The starting design was a nanobody modelled against a DUF4440 domain-containing protein. Every structure and outcome described here was computed, and none came from an experiment.

Target sequence: MNSQDAEIVDEITRNYREQCDAVVGADVDALRGLLAENFTLTHMTGYLQPNAEWLDDIASGQMTYHSIRNVDISTDVRGDDVTLTARSHTHATIWGATGTWPLQLHITYAHTPTGWVAARIVASTW

Starting nanobody: QVQLQESGGGLVQPGGSLRLSCAASGTIYPFTSLGWYRQAPGKERELVASITFRGKTKYAESVEGRFTISRDNVKNTLYLQMNSLKPEDTAMYYCRDEFRDSWGQGTQVTVSS

Structure prediction before any mutation:
Amino acid sequence: MNSQDAEIVDEITRNYREQCDAVVGADVDALRGLLAENFTLTHMTGYLQPNAEWLDDIASGQMTYHSIRNVDISTDVRGDDVTLTARSHTHATIWGATGTWPLQLHITYAHTPTGWVAARIVASTW
Amino acid sequence: QVQLQESGGGLVQPGGSLRLSCAASGTIYPFTSLGWYRQAPGKERELVASITFRGKTKYAESVEGRFTISRDNVKNTLYLQMNSLKPEDTAMYYCRDEFRDSWGQGTQVTVSS
């Protein structure tokens, strides 16, 4: 991995950890800055949630993230194909349902003039 | 694993009402849709109503306006309020976790004069 790739890996890893902090802190302004405008989150059930809906659900408390314990974080930088995969135990309350789930996130990153932002997350179980 | 248990069925006269409940135990993944299905003797199982985790509902045309699906995510319970019941609503009613493709054992609803 060359030095340019190493800088990209550091940046997207920092972005992911900041996402974790933002969702746990319900900091939707911070979260918005980490995501592409057309960002989507596909939940493990196949439900596709647009950027605005996810932020609204966090802001309203309908999605409350209590803690995220990361157990594995890996990256793949292949030209413009920049991704991060994280496995965690996520403790959350989702529209009244509280639980801790083994959550795998596959995050596709996009480059913007201000840096790398998350463009798409696809969630599954691990 | 999730286990689903229906209750609330019974014998009722036409025009009457029943409320079905489905208790879920075990892990329900977030964002799952839940549904009520029914099967009359000699017929295929059909969707009656479904509800998303955010509360968006969908009804079979034959029951729209008469049946109301709801869910309580805190109690992991699904409900079906059935009003203005007709003999053609007679069936075994099942709840389903759409993500896991899990079914309950069913509760019988019989509407007869």
């Amino acid at each position: 991995m060359n030095s340019q790739d190493a800088e990209i890996v550091d940046e997207i890893t920092r972005n992911y950890r900041e996402q974790c902090d933002a969702v746990v802190g319900a900091d939707v302004d911070a979260l918005r800055g980490l995501l592409a405008e057309n960002f989507t989150l596909t939940h493990m059930t196949g439900y596709l949630q647009p950027n605005a809906e996810w932020l609204d659900d966090i802001a309203s408390g309908q999605m409350t993230y209590h803690s995220i314990r990361n157990v594995d974080i890996s990256t793949d930088v292949r030209g413009d194909d920049v991704t991060l995969t994280a496995r965690s135990h996520t403790h959350a309350t989702i529209w009244g349902a509280t639980g801790t789930w083994p959550l795998q996130l596959h995050i596709t990153y996009a480059h913007t003039p201000t840096g790398w932002v998350a463009a798409r997350i696809v969630a599954s179980t691990w | 694993q999730v286990q689903l248990q229906e209750s609330g069925g019974g014998l009722v006269q036409p025009g009457g009402s029943l409320r079905l409940s489905c208790a879920a135990s075990g892990t329900i993944y977030p964002f799952t849709s839940l549904g009520w299905y029914r099967q009359a003797p000699g017929k295929e199982r059909e969707l009656v109503a479904s509800i998303t985790f955010r509360g968006k509902t969908k009804y079979a045309e034959s029951v729209e306006g008469r049946f109301t699906i709801s869910r309580d995510n805190v109690k992991n319970t699904l409900y079906l309020q059935m009003n203005s019941l007709k003999p053609e609503d007679t069936a075994m009613y099942y709840c389903r976790d759409e993500f896991r493709d899990s079914w309950g054992q069913g509760t019988q609803v019989t509407v007869s004069s």

Residues are numbered sequentially along each chain, not by an antibody scheme. The binder's CDR1 loop laid Y29, P30 and F31 across a largely hydrophobic target patch that included M44, M63, I94 and W101. In CDR2, F53 rested on target Y47 and W95, while R54 formed salt bridges with target E53 and D57. Framework residue N73 hydrogen-bonded to the backbone of target W95, and F99 in CDR3 leaned on target M44 and T45.

The first step, P30I in CDR1, left predicted binding about the same. Proline had touched target I94 and W101, whereas isoleucine kept I94 and reached W95 and A97. Binder Y29 also lost target W101, so gains and losses may have cancelled. The starting design remained the running best.

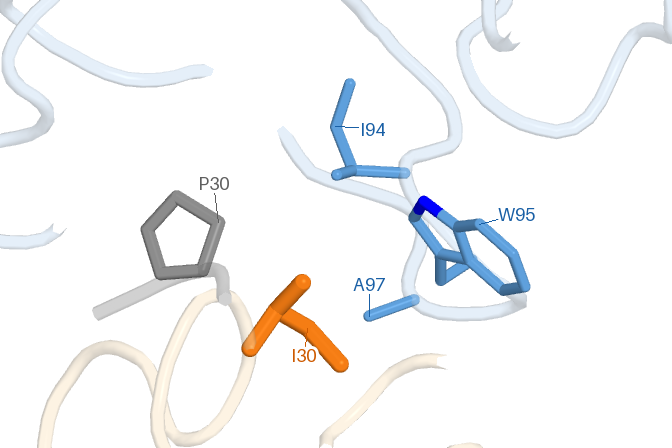
P30I with the old binder laid onto the new pose, showing the old side chain in gray, the new in orange and target I94, W95 and A97 in blue. The close-ups each come from a single predicted structure, whose polar contacts are dashed; the text goes by what most predictions agree on, which may be fewer bonds.

Swapping its neighbour, Y29L, made no real difference to the prediction. Tyrosine had lain against target M44, W101 and T125, while the smaller leucine only grazed M44, T45 and W101. The ring apparently contributed little in this arrangement, and the swap was not kept.

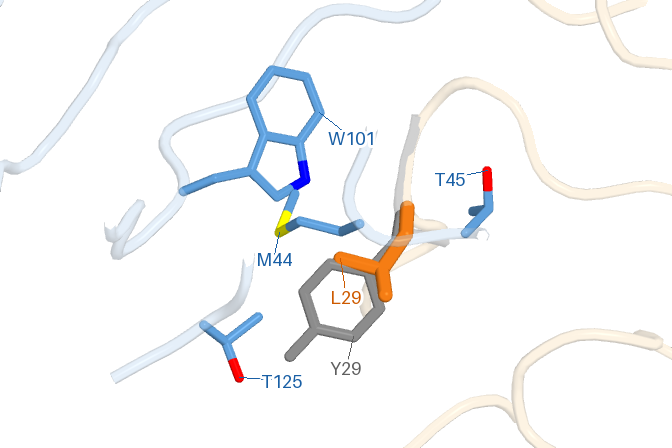
Y29L beside target M44, T45, W101 and T125.

With I28F, the design was neither a better nor a poorer predicted binder. Both side chains merely brushed target W101, so the added bulk seemed to find nothing to fill. Isoleucine stayed.

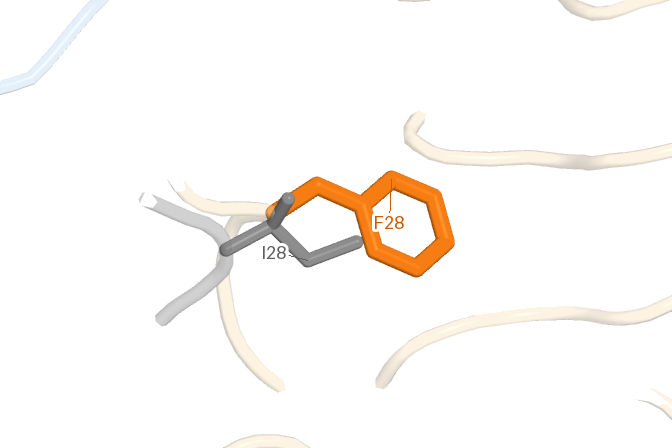
I28F, with no target residue near enough to be drawn.

Next came F31M, which gave a far better predicted binder and became the running best. Methionine preserved the backbone hydrogen bond to target T45 and the contacts with H43, M63 and I94, but traded packing against T45 for Y47 and W95. Binder Y29 also gained a hydrogen bond to target H43, though some contacts elsewhere lapsed. A flexible side chain probably fitted among these target residues more easily than a rigid ring, letting the loop settle.

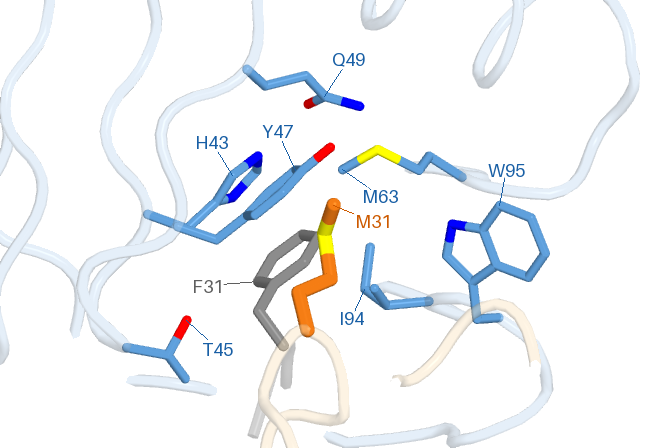
F31M among target H43, T45, Y47, M63, I94 and W95.

On that background, Y29F produced a better predicted binder and was carried forward. Removing the hydroxyl ended the hydrogen bond to target H43, yet the ring still met H43, M44, T45, I94 and W101. Burying a polar group means stripping water from it, and this bond may not have repaid that cost.

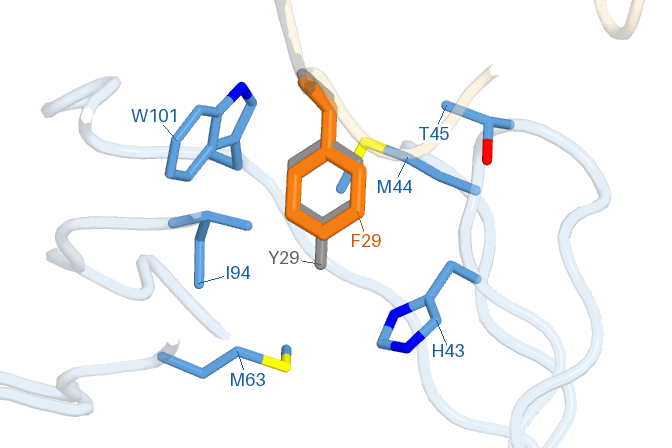
Y29F against target H43, M44, T45, I94 and W101.

In CDR2, F53Y made the design a poorer predicted binder and was dropped. The ring stayed on target Y47 and W95, and its new hydroxyl hydrogen-bonded to target E53. The contacts alone did not explain the decline, although the hydroxyl might have disturbed a glutamate already paired with binder R54.

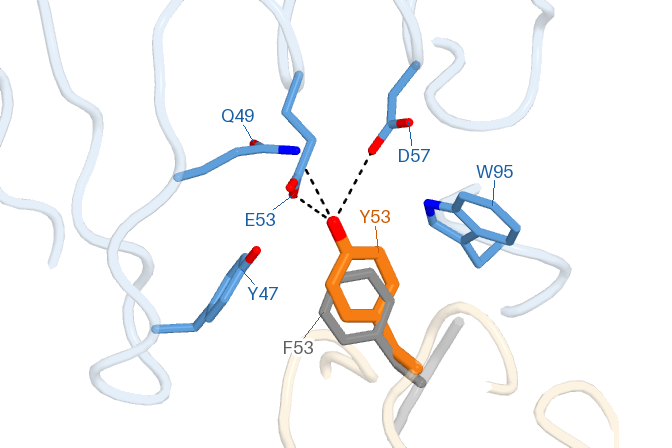
F53Y near target Y47, E53 and W95.

The CDR3 swap F99S came out about level with the running best and was not adopted. Phenylalanine had covered target T45, G46 and Y47. Serine reached only T45, which binder R100 no longer touched. Shedding a whole ring at so little cost suggested that these contacts were dispensable.

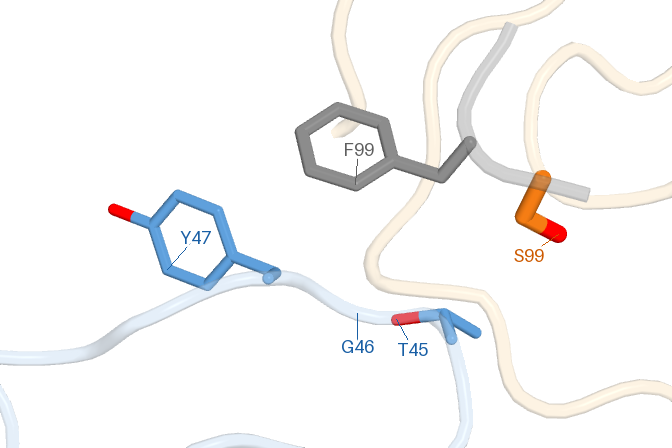
F99S alongside target T45, G46 and Y47.

Combining F29M with T32N yielded a far poorer predicted binder, and neither was retained. Of the broad target patch under F29, methionine held only M44, while asparagine barely reached target T45, where threonine had rested. Losing the ring's flat surface was a plausible cause, but the paired swaps could not be judged separately.

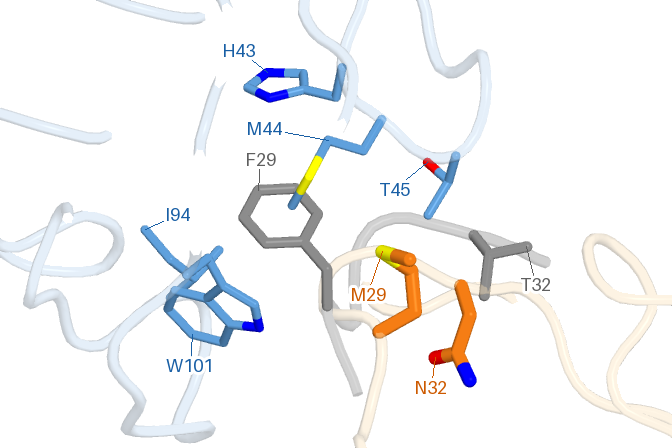
F29M and T32N with target H43, M44, T45, I94 and W101.

Another pair, T32H and F53V, was rejected as a much poorer predicted binder. Threonine had touched target T45, and phenylalanine target Y47 and W95, but the variant could not be placed reliably. Crowding by histidine or the shorter reach of valine could each have contributed.

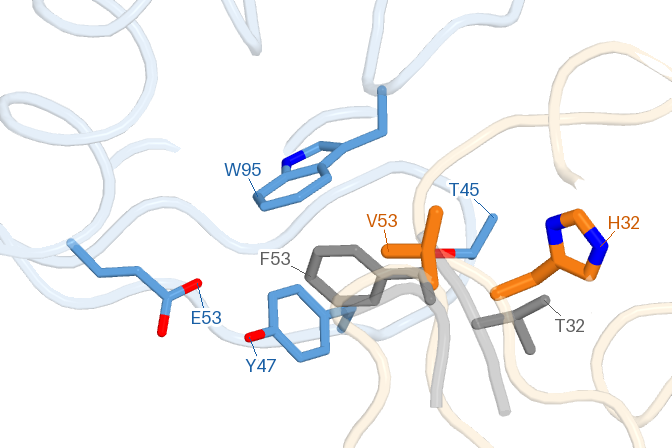
T32H and F53V with target T45, Y47, E53 and W95.

The step R100K in CDR3 led to a poorer predicted binder, so arginine stayed. It had lain against target T45, whereas lysine instead hydrogen-bonded to the backbone of target M44. Since both carry a positive charge, the difference may have come from arginine's longer reach and flat tip.

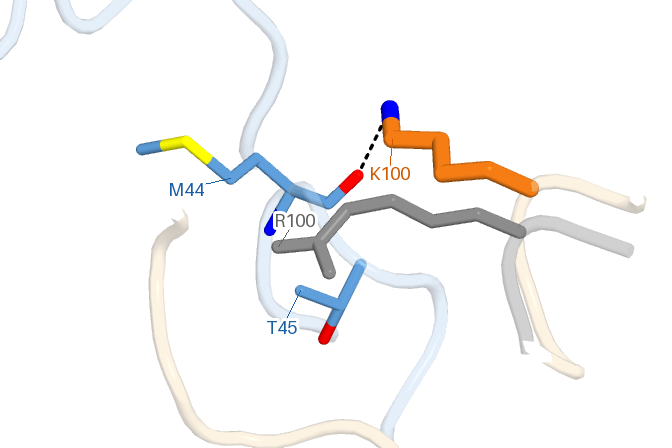
R100K next to target M44 and T45.

Back in CDR2, R54Y made a far poorer predicted binder and was discarded. Arginine had pressed against target E53 and W95 while pairing its charge with E53 and D57. No trustworthy pose emerged for the variant, but a neutral tyrosine could not have supplied those salt bridges.

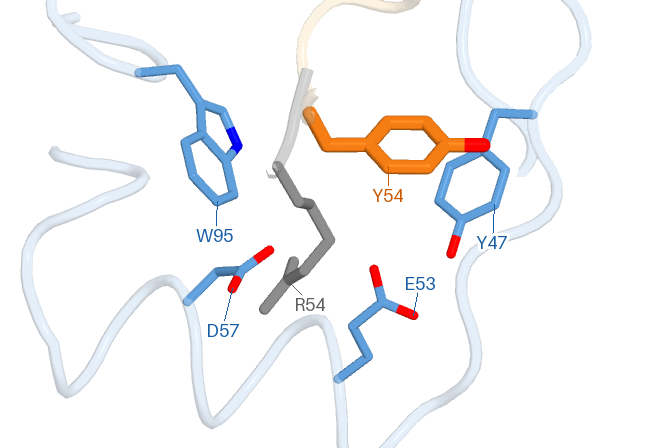
R54Y near target Y47, E53, D57 and W95.

At the same position, R54P also left predicted binding far below the running best, with the pose uncertain. Proline has neither the length nor the charge to engage target E53 and D57, and its constrained backbone might additionally have bent the loop.

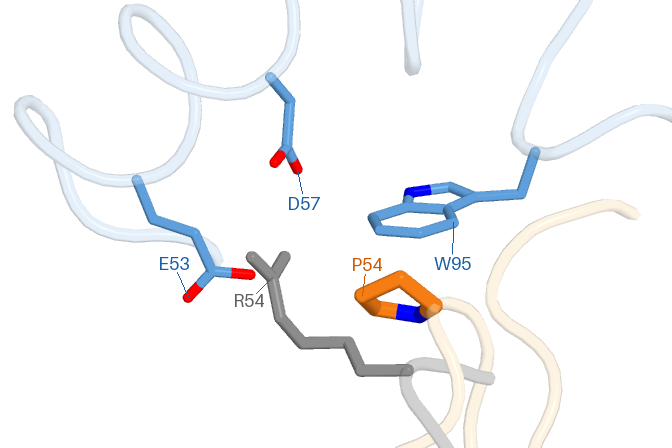
R54P with target E53, D57 and W95.

When R54P was joined by F99Y, the result was again a much poorer predicted binder, and both were set aside. Without a dependable pose, it was unclear whether tyrosine kept phenylalanine's contacts with target T45, G46 and Y47. R54P alone had already caused a large drop, so this step showed only that F99Y did not rescue it.

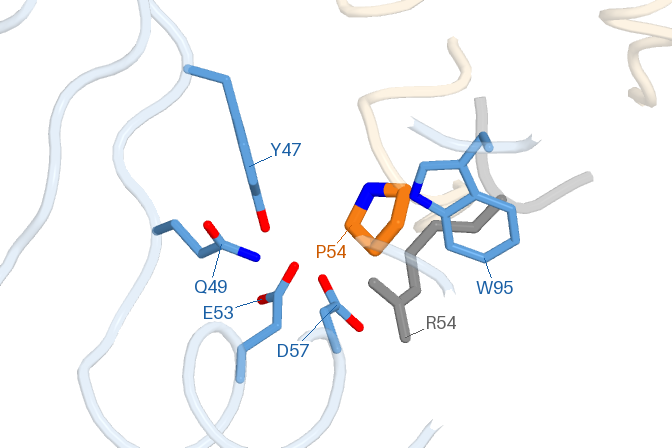
R54P in the paired variant, near target Y47, E53, D57 and W95.

Together, I28F and F99L gave a better predicted binder, which became the running best. Isoleucine had only skimmed target A97 and W101, but F28 made a backbone hydrogen bond to W101. Leucine kept target Y47 while giving up T45 and G46. The new bond suggested a small shift of CDR1, yet neither swap could take the credit: I28F had been neutral on the starting design, and F99L had not been tried alone.

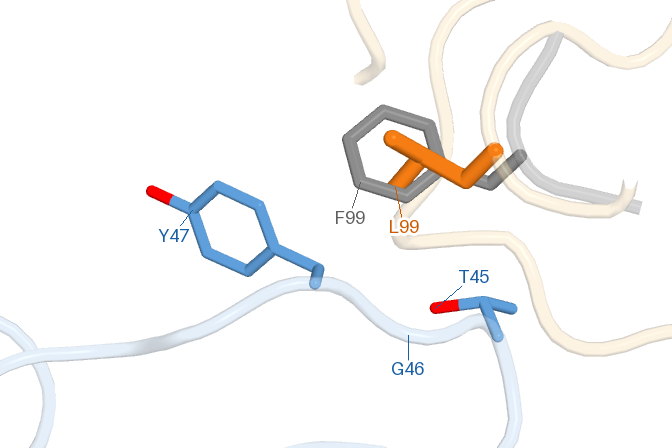
F99L beside target T45, G46 and Y47.

The reversion M31F was a far poorer predicted binder, and methionine was kept. Phenylalanine touched everything methionine had and also packed against target T45. However, binder F29 lost target H43 and M44, and binder F28 exchanged its hydrogen bond for packing contacts. The ring seemed to displace its neighbours, a reason to inspect the whole loop after any swap.

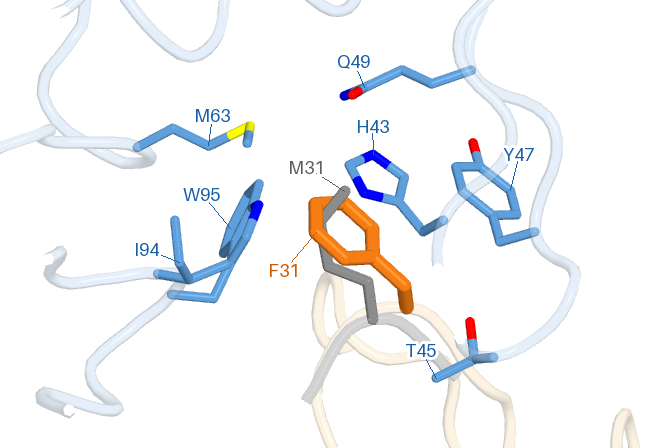
M31F among target H43, T45, Y47, M63, I94 and W95.

With P30L, predicted binding fell steeply, so proline remained. It had sat on target I94 and A97, while leucine moved to W101 and made a backbone hydrogen bond to T45. Again binder F28 lost its bond to target W101, and binder F29 lost target H43 and M44. Since isoleucine had been tolerated here in the starting design, the problem may have been leucine's shape or a less forgiving CDR1.

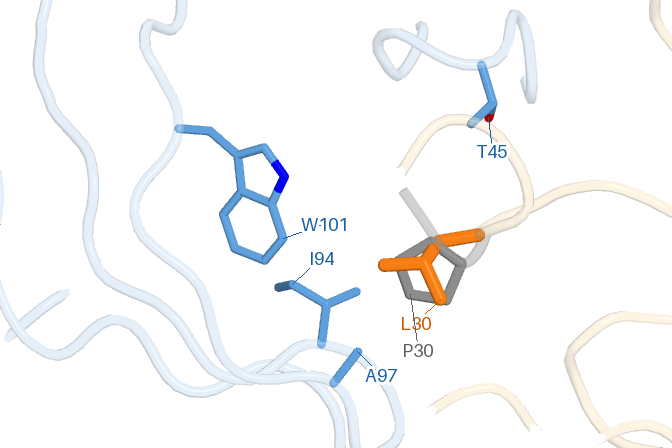
P30L with target T45, I94, A97 and W101.

The swap R54W resulted in a much poorer predicted binder and was not taken forward. The variant had no reliable placement. Tryptophan offers ample surface for a partner such as target W95, but size evidently could not stand in for a positive charge facing target E53 and D57.

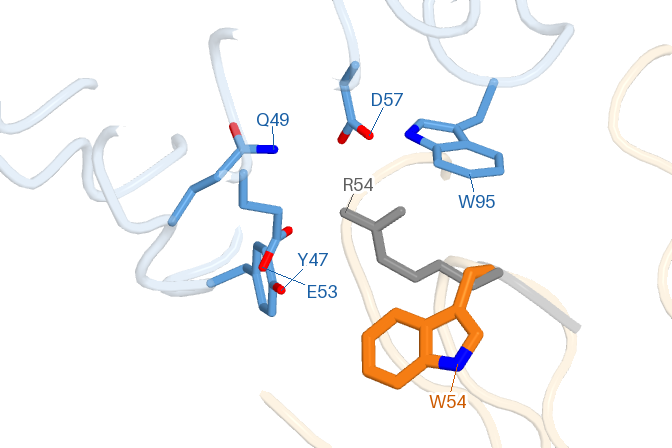
R54W laid onto the earlier design's pose, near target Y47, E53, D57 and W95.

Pairing F29W with R54L gave a far poorer predicted binder with no convincing pose, leaving the running best unchanged. Leucine removed the charge behind the salt bridges, which by analogy with the other R54 swaps could have been enough. Whether tryptophan also overfilled phenylalanine's place by target H43 and W101 remained unknown.

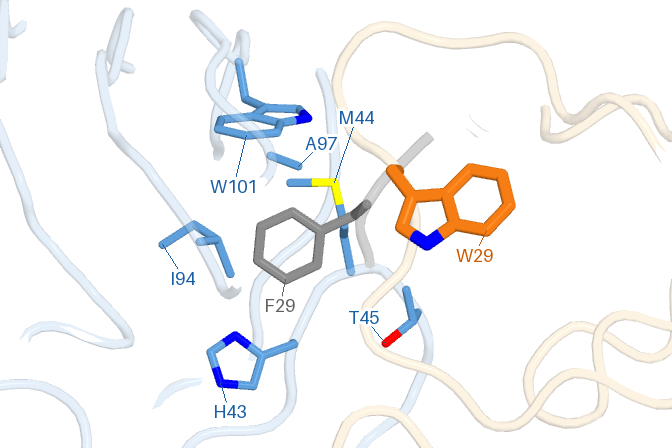
F29W laid onto the earlier design's pose, among target H43, M44, T45, I94 and W101.

The combination of M31F and S33D was a far poorer predicted binder too, and was rejected. Methionine had nestled among target H43, Y47, M63, I94 and W95, while serine had made no consistent contact. The variant's pose was unresolved, and because M31F alone had been so costly, the role of the added negative charge was unclear.

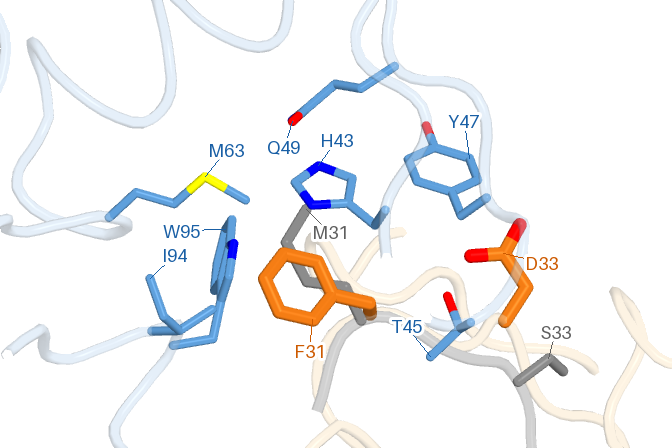
M31F and S33D with target H43, T45, Y47, M63, I94 and W95.

The best design overall carried I28F, Y29F, F31M and F99L. It was a far better predicted binder than the start, with a confidently modelled interface.

Final nanobody: QVQLQESGGGLVQPGGSLRLSCAASGTFFPMTSLGWYRQAPGKERELVASITFRGKTKYAESVEGRFTISRDNVKNTLYLQMNSLKPEDTAMYYCRDELRDSWGQGTQVTVSS

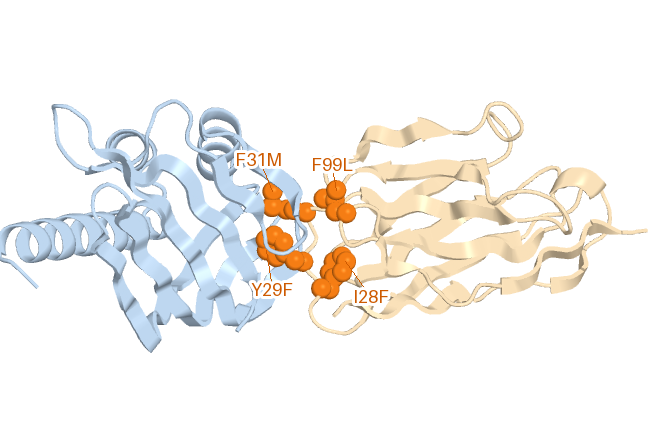
The whole final complex, with the target pale blue, the binder pale orange and side chains that differ from the start as orange spheres.

Against this target, the predictions favoured a hydrophobic CDR1 shaped to the surface around target H43, M44, T45, I94 and W101. That meant flexible methionine rather than phenylalanine at binder position 31, phenylalanine rather than tyrosine at 29, and proline rather than leucine between them. In CDR2 they favoured F53 against target Y47 and W95, and R54 facing target E53 and D57. Every variant lacking that arginine was a far poorer predicted binder.

Around this core, the preferred model kept binder N73 bonded to the backbone of target W95, and binder T32 and R100 on target T45. Binder F28 and L99 helped as a pair, although position 99 had also tolerated serine. The predictions argued against removing the charge at 54, substituting lysine at 100, adding ring hydroxyls at 29 or 53 just to gain a hydrogen bond, and making CDR1 swaps that pulled binder F29 off its patch.